Mutations in a minibinder against a winged helix-turn-helix transcriptional regulator

The target is a winged helix-turn-helix transcriptional regulator from the PVC group.

Target sequence: MSVIQVYKCLCDEQRLRILNLLQEGPLCVCHLMEILEADQVKISKQLRYMKQLGMVESERCAQWMIYRLADGGNPLLVENLKCLQDCAGESLAFAADLRKRREVTARGRLDETLCKSVPEIRAEA

Starting binder sequence: SPSRAELEQIHAEPVARFTEIFNRVVQGVRENKGSSEGEKEAVISEFEGLFAEYLAVVRNWILNQ

Modelled complex:
């Protein structure tokens, strides 16, 4: 993943929000739709773009498609996301996203799918 | 809601950190012995444009509460 690809990805608010949310752990498309208040088409297009760049990975977990930050992530991306987290920590928008993530994931649906053995999920649903 | 000056205060230190990261990228391009000076200038100019967009997106995100 090149330097230009990293910065192009970071030039979109919705992609930044998705990347920040995924730093807290994997999420499915429906979680991202609810947290970001965006429709499935928009979220799926963003995730497809980031996956094609190697920024995120997906896997099937039961009936869900789960997205996460790519393993061995690009050091430039990781550095920028950490910096963004630190500076956005006082932001109402960042706090709101993080609070909604906690609410959505506390409903148990993701927890059942993403138990500590998630990488070896047999996703026939 | 916070004033423009208050938002700029909140951003001041983080902008320096983003810029430091970006400056290391630019330094890497300048040290690349496989590129002509014209090629380096073109790459740096494109990176500067993207970095400016990135900072604008970050600022708008914080302001659009």
């Amino acid at each position: 993943m090149s330097v230009i690809q990293v910065y192009k990805c970071l030039c979109d608010e919705q992609r930044l929000r998705i990347l920040n949310l995924l730093q807290e752990g994997p999420l499915c498309v429906c979680h991202l739709m609810e947290i970001l208040e965006a429709d499935q088409v928009k979220i799926s297009k963003q995730l497809r773009y980031m996956k094609q760049l190697g920024m995120v990975e997906s896997e099937r977990c039961a009936q869900w498609m789960i997205y996460r930050l790519a393993d061995g992530g690009n050091p430039l991306l990781v550095e920028n996301l950490k910096c963004l987290q630190d500076c956005a920590g006082e932001s109402l928008a960042f706090a709101a996203d993080l609070r909604k993530r906690r609410e959505v994931t506390a409903r148990g649906r993701l927890d059942e799918t993403l138990c500590k053995s998630v990488p070896e999920i047999r996703a026939e649903a | 809601s916070p004033s423009r000056a208050e938002l700029e205060q909140i951003h001041a230190e983080p902008v320096a950190r983003f810029t430091e990261i970006f400056n290391r990228v630019v330094q890497g391009v300048r040290e690349n012995k496989g590129s002509s000076e014209g090629e380096k200038e073109a790459v740096i100019s494109e990176f500067e444009g993207l970095f400016a967009e990135y900072l604008a997106v970050v600022r708008n995100w914080i302001l659009n509460q």

All structures and binding effects described here are computed, and none is measured.

With the starting binder as the reference, the first variant puts glutamate in place of Arg17 and tyrosine in place of Glu53. Computed binding goes down sharply. In the reference, Arg17 on the binder's first helix touches target Cys83 and forms a salt bridge with Asp86, while Glu53 on the second helix touches target Cys11. The variant cannot be placed reliably on the target, so its contacts are unknown. Repulsion between the new glutamate and Asp86 is plausible, but either mutation could be responsible.

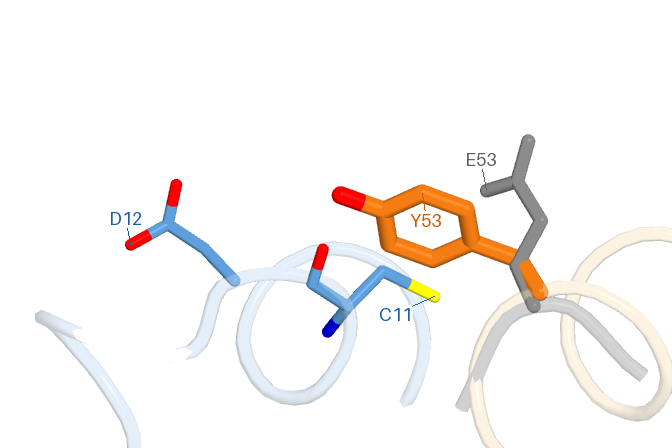
Tyrosine in place of Glu53, overlaid on the reference pose near target Cys11 and Asp12, with the old side chain gray, the new one orange and target residues blue. Here and below, any dashes link polar atoms that lie close in one sampled model; the discussion ignores those that don't recur across predictions.

Leucine in place of Val25, with lysine in place of Glu53, leaves computed binding about level. On the first helix, Leu25 keeps valine's contacts with target Val3 and Leu76 and adds Tyr7, but binder Phe22 loses that same tyrosine, so the changes may cancel. Lys53 still touches target Cys11 despite the reversed charge. Neither mutation is kept.

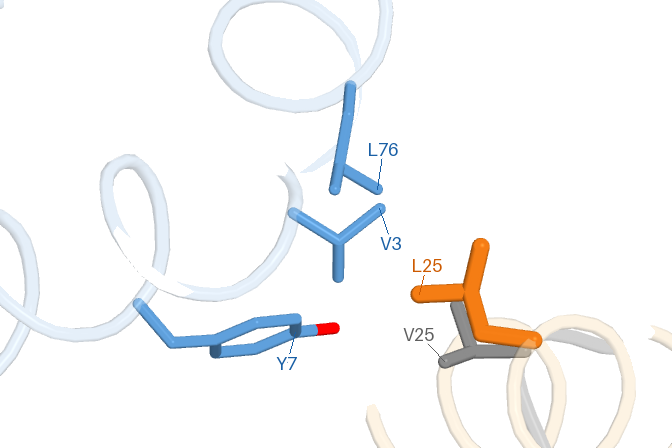
Leucine in place of Val25, beside target Val3, Tyr7 and Leu76.

Arginine in place of Ile21 and phenylalanine in place of Val25 are together predicted to destabilize the complex. Arg21 trades target Asn80 for Leu76 and forms a salt bridge with target Glu79, while binder Arg24 loses its own bridge to that residue. Phe25 holds target Val3 but gives up Leu76. The pair seems to disturb the local packing while merely moving a charge pair, and the reference stays.

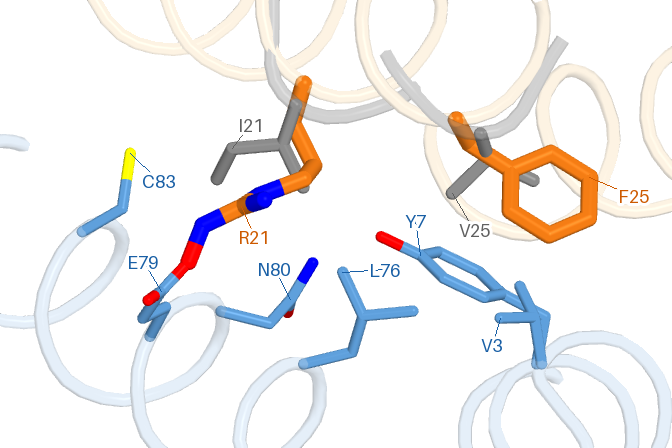
Arginine in place of Ile21 and phenylalanine in place of Val25, near target Val3, Leu76, Glu79 and Asn80.

With methionine in place of Trp61, near the end of the second helix, computed binding goes up. Tryptophan lies against target Glu13, Arg17, Leu84, Ala93 and Phe94, whereas methionine keeps Glu13 and Phe94 and adds Leu92. Binder Gln65 gains a hydrogen bond to the backbone of target Ser91, and binder Phe47 takes over from Phe22 at target Tyr7. A slimmer, flexible nonpolar side chain may let the helix end settle better, even with fewer neighbors. This variant becomes the reference.

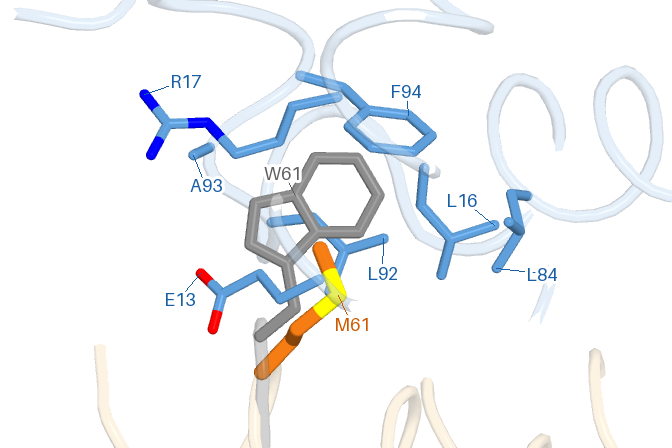
Methionine in place of Trp61, among target Glu13, Arg17, Leu84, Leu92 and Phe94.

The next variant has tyrosine in place of Leu7 and threonine in place of Tyr54, and computed binding goes down. Binder position 7, on the first helix, makes no lasting target contact with either residue. Tyr54, on the second, reaches target Tyr7, Leu10, Leu16 and Asn80, with a hydrogen bond to the last, while threonine reaches only Leu10. Lost nonpolar bulk at 54 is the likelier cause, though it is not isolated. The pair is dropped.

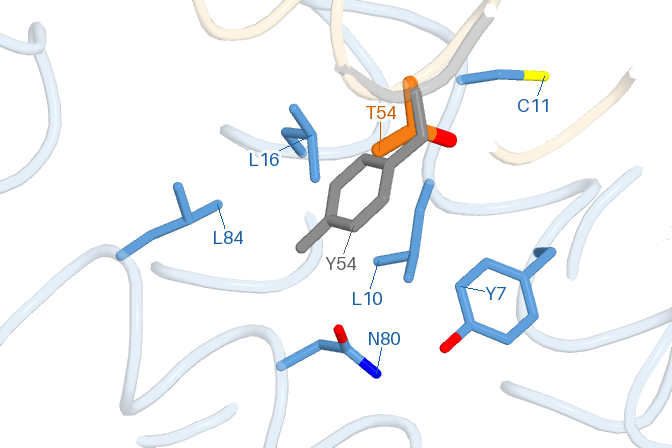
Threonine in place of Tyr54, with target Tyr7, Leu10, Leu16 and Asn80.

Leucine in place of Phe18, combined with leucine in place of Ser35, is predicted to stabilize the complex. Leu18 keeps the first helix against target Cys83 and Leu84 and adds Asn80, while loop position 35 has no persistent target contact. Binder Phe22 and Phe51 now meet target Tyr7, and binder Tyr54 meets target Leu84, although the binder loses its Arg17 salt bridge and Gln65 hydrogen bond. The smaller residue at 18 may allow closer packing, but the loop could also contribute. Both mutations enter the reference.

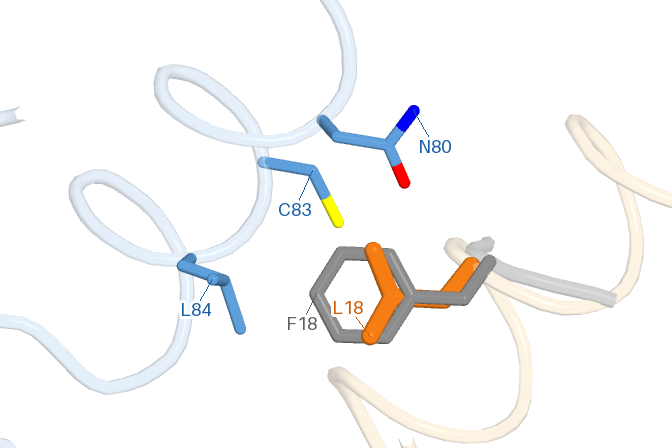
Leucine in place of Phe18, facing target Asn80, Cys83 and Leu84.

Methionine in place of Arg17 and tryptophan in place of Glu53 make little difference to computed binding. Met17 lies against target Cys83 and Cys87 just as arginine does, suggesting that a long side chain can serve here without a positive charge. Trp53 adds a hydrogen bond to the backbone of target Cys11, with no evident net benefit. The reference is unchanged.

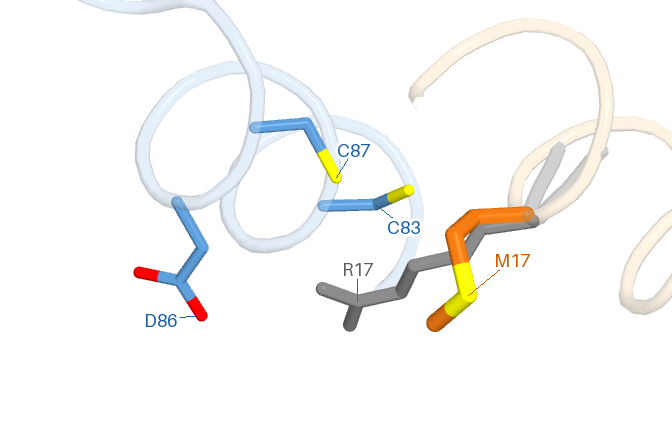
Methionine in place of Arg17, alongside target Cys83, Asp86 and Cys87.

When the binder takes methionine in place of Glu13 and leucine in place of Val57, computed binding goes down. Position 13 touches target Cys87 either way. On the second helix, Leu57 retains target Cys11, Asp12 and Glu13 and adds Leu16, but binder Leu18 loses target Leu84. Extra bulk at 57 may shift the neighboring packing, although the two mutations cannot be separated. Neither is carried forward.

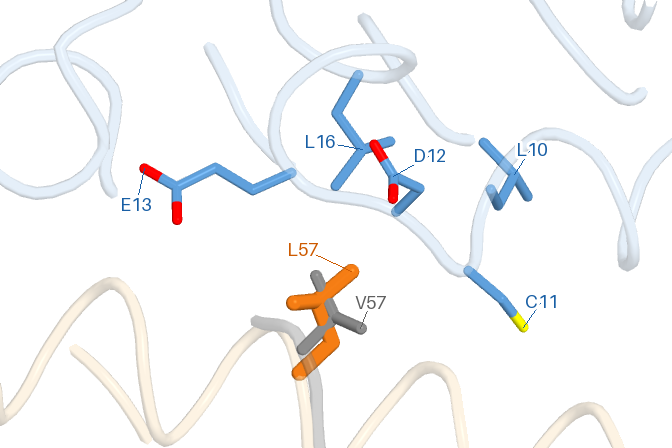
Leucine in place of Val57, near target Cys11, Asp12, Glu13 and Leu16.

With arginine in place of both Pro14 and Phe51, computed binding holds roughly steady. Arg14 keeps proline's contact with target Cys87, adds Leu84 and forms hydrogen bonds to the backbone of Cys83 and Asp86. Arg51 gives up the ring's contact with target Tyr7, and binder Glu13 and Arg17 slip away from target Cys87. Gains and losses may balance, and the reference stands.

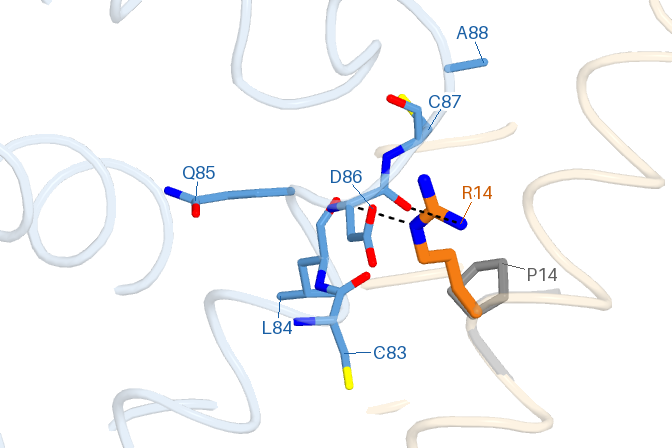
Arginine in place of Pro14, beside the target stretch from Cys83 to Ala88.

Methionine in place of Glu46, on the second helix, has essentially no predicted effect on the stability of the complex. Both side chains touch target Ile4, and no other contact changes. This site appears indifferent to the choice between a charged and a nonpolar chain of similar length. Glutamate stays.

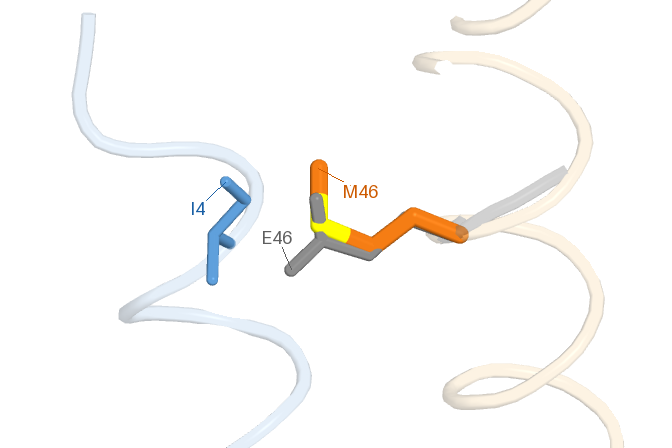
Methionine in place of Glu46, next to target Ile4.

A variant with tyrosine in place of Ile21 and asparagine in place of Met61 is predicted to destabilize the complex greatly. Tyr21 still touches target Glu79, but binder Arg24 loses its salt bridge there. Asn61 keeps target Glu13 and loses Leu92. A short polar side chain probably suits that leucine poorly, and the ring at 21 may add to the cost by displacing the charge pair. The variant is set aside.

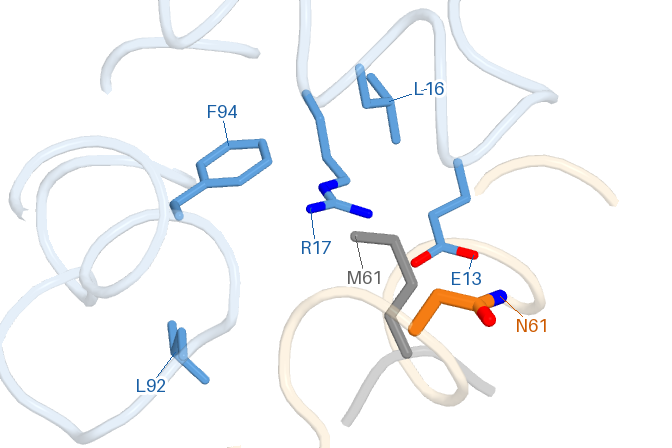
Asparagine in place of Met61, with target Glu13, Leu92 and Phe94.

Aspartate in place of binder Glu13 and glycine in place of Phe22 leave computed binding much the same. Asp13 no longer holds target Cys87, and Gly22 only grazes target Tyr7. Binder Phe47 picks up Tyr7 and binder Leu50 gains target Cys11, which may explain why removing a whole ring costs so little. The reference is retained.

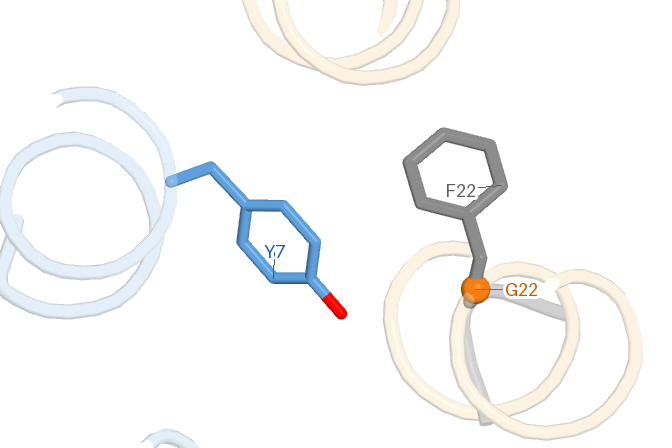
Glycine in place of Phe22, opposite target Tyr7.

With tryptophan in place of Glu53 and histidine in place of Ile62, computed binding goes down steeply. Position 53 keeps its contact with target Cys11. At the end of the second helix, Ile62 rests against target Ala88, Ser91 and Leu92, whereas histidine only brushes Cys87, Glu90 and Ser91. Binder Met61 also loses target Leu92. Since Trp53 is tolerated in an earlier pair, lost nonpolar packing around 62 is the more likely explanation. Both mutations are discarded.

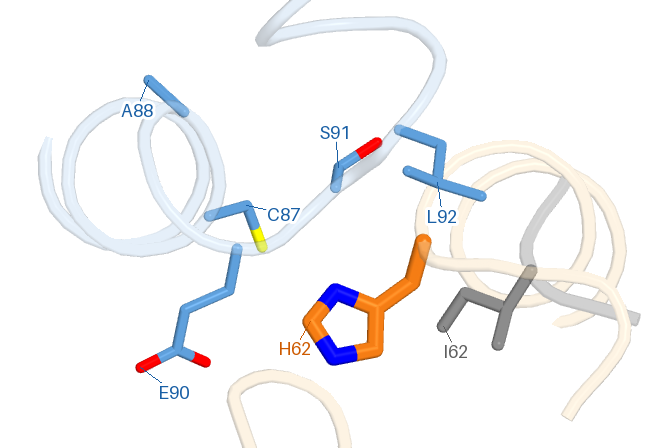
Histidine in place of Ile62, near target Cys87, Ala88, Glu90, Ser91 and Leu92.

Tryptophan in place of both Glu53 and Val57 is predicted to destabilize the complex by a large margin. Trp53 touches target Cys11 and now Asp12. Trp57 leaves those same residues, keeps target Glu13 and extends to Leu16 and Phe94. Binder Met61 loses target Glu13, and binder Ile62 loses target Ser91. Together with the leucine variant, this suggests limited room at 57, though neither tests that position alone. The reference does not change.

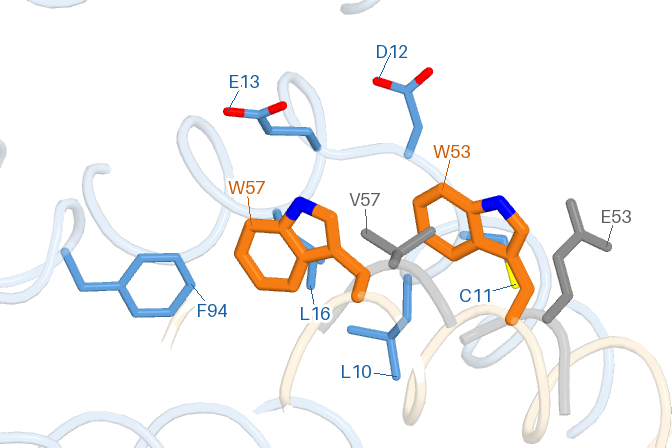
Tryptophan in place of Val57 and Glu53, among target Cys11, Asp12, Glu13, Leu16 and Phe94.

For leucine in place of Phe47 and histidine in place of Phe51, both on the second helix, computed binding is about unchanged. Leu47 covers target Val3 and Ile4 as phenylalanine does, so a ring seems unnecessary there. His51 scarcely reaches target Tyr7, but binder Val25 gains that contact and may compensate. The pair is not adopted.

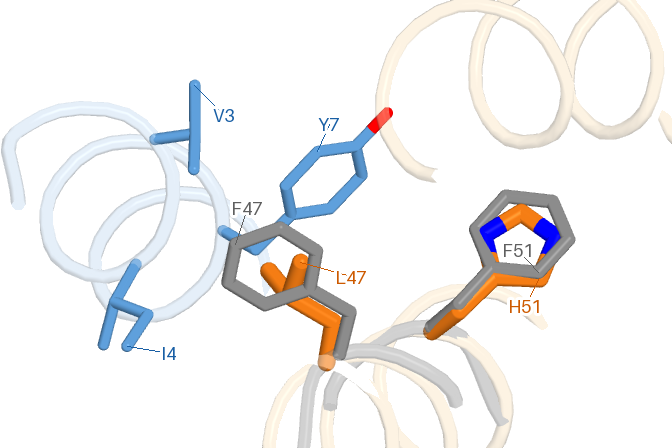
Leucine in place of Phe47 and histidine in place of Phe51, beside target Val3, Ile4 and Tyr7.

Isoleucine in place of Tyr54 is predicted neither to stabilize nor to destabilize the complex appreciably. It loses the hydrogen bond to target Asn80 and the contact with Leu84, but keeps Tyr7 and Leu10 and adds Cys11. The hydrogen bond therefore looks dispensable. Compared with threonine, isoleucine probably supplies enough nonpolar surface to cover this patch. The reference keeps tyrosine.

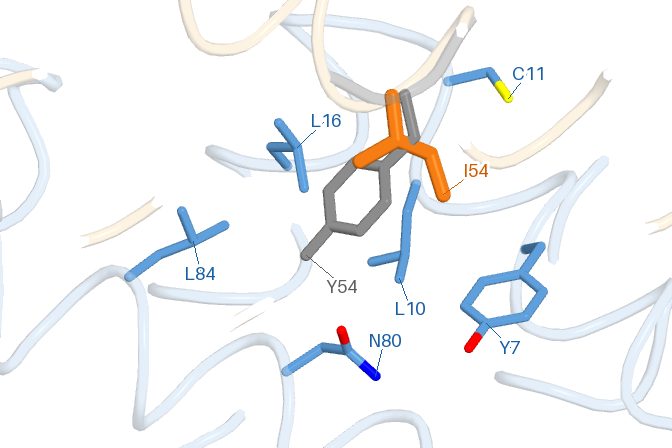
Isoleucine in place of Tyr54, with target Tyr7, Leu10, Cys11, Asn80 and Leu84.

Phenylalanine in place of Leu18, along with glutamine in place of Glu53, makes computed binding go down. Phe18 touches target Cys83 and Leu84 but loses Asn80, and binder Tyr54 loses target Leu84. Gln53 stays on target Cys11, and the salt bridge from binder Arg17 to target Asp86 returns. Leucine at 18 now comes out ahead with different accompanying mutations, which strengthens the inference that it fits better. The reference remains.

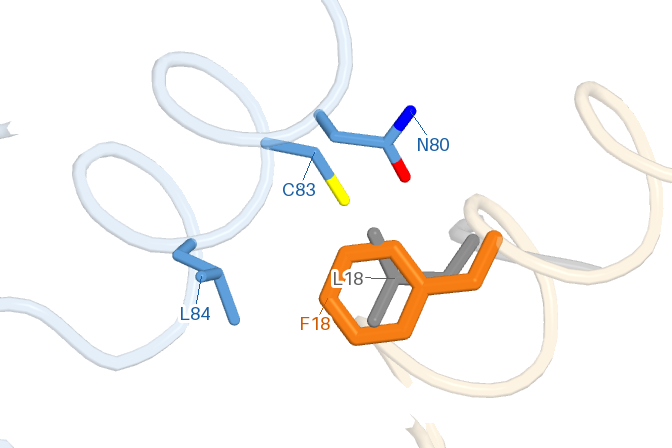
Phenylalanine in place of Leu18, facing target Asn80, Cys83 and Leu84.

With valine in place of Pro14 and leucine in place of Phe47, computed binding goes up. Each keeps its partners, target Cys87 for position 14 and target Val3 and Ile4 for 47. Binder Ile10, Val25 and Leu50 gain target Ala88, Tyr7 and Cys11 respectively, while other contacts with target Ile4, Asn80 and Leu84 lapse. The contacts give no clear explanation. Removing proline may make the first helix more regular, but the Arg14 variant also removes it without a net gain, so neither mutation can take sole credit. Both join the reference.

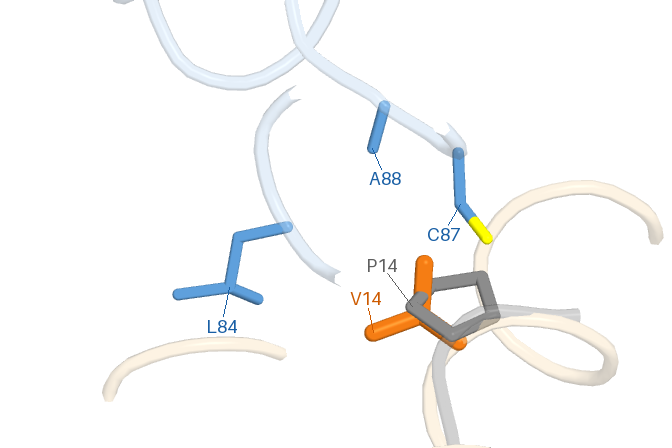
Valine in place of Pro14, near target Leu84, Cys87 and Ala88.

Lysine in place of Arg24 and histidine in place of Leu50 leave computed binding about where it is. Lys24 does not maintain the salt bridge to target Glu79, and His50 keeps target Tyr7 and Lys8 but loses Cys11. Neither lost contact appears essential, and the pair is not kept.

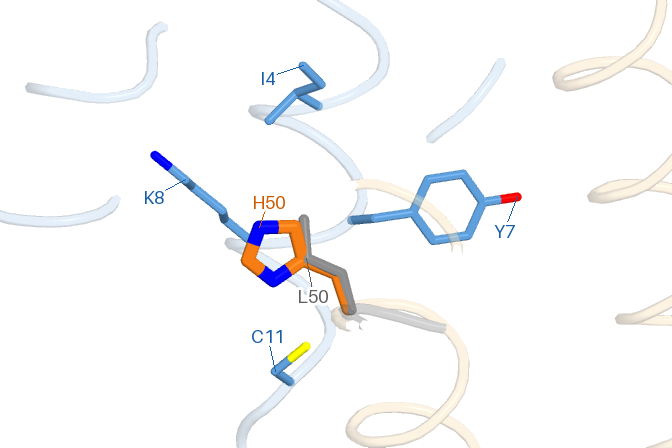
Histidine in place of Leu50, alongside target Ile4, Tyr7, Lys8 and Cys11.

The best design of the series carries Val14, Leu18, Leu35, Leu47 and Met61. Its computed binding is far above that of the start, and its interface is predicted with confidence.

Final binder sequence: SPSRAELEQIHAEVVARLTEIFNRVVQGVRENKGLSEGEKEAVISELEGLFAEYLAVVRNMILNQ

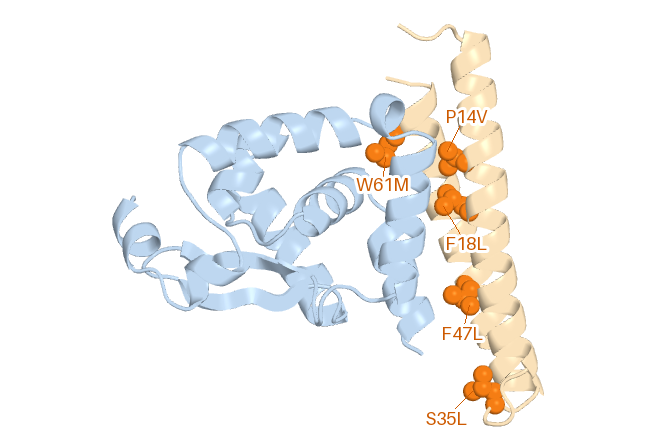
The whole final complex, with the target pale blue, the binder pale orange and the side chains that differ from the start as orange spheres.

The predictions favor two helices that present mostly nonpolar side chains of moderate size. On the binder's first helix, Val14 and Leu18 cover target Cys83, Leu84 and Cys87, helped by arginine or methionine at 17. Binder Ile21 meets target Glu79 and Asn80, and valine or leucine at 25 meets target Val3 and Leu76. On the second helix, Leu47, Leu50 and tyrosine or isoleucine at 54 cover the target stretch from Val3 to Cys11, followed by a compact valine at 57. Binder Met61 and Ile62 close around target Leu92, and methionine over tryptophan at 61 is the only predicted gain traced to a single mutation.

Binder positions 22, 24, 46 and 51 appear more tolerant, and extra hydrogen bonds or salt bridges do not reliably raise computed binding. With the caution that the evidence comes from paired mutations, the predictions argue against glutamate at 17, phenylalanine at 18 or 25, bulky residues at 21 or 57, a small polar residue at 54, and polar replacements at 61 or 62.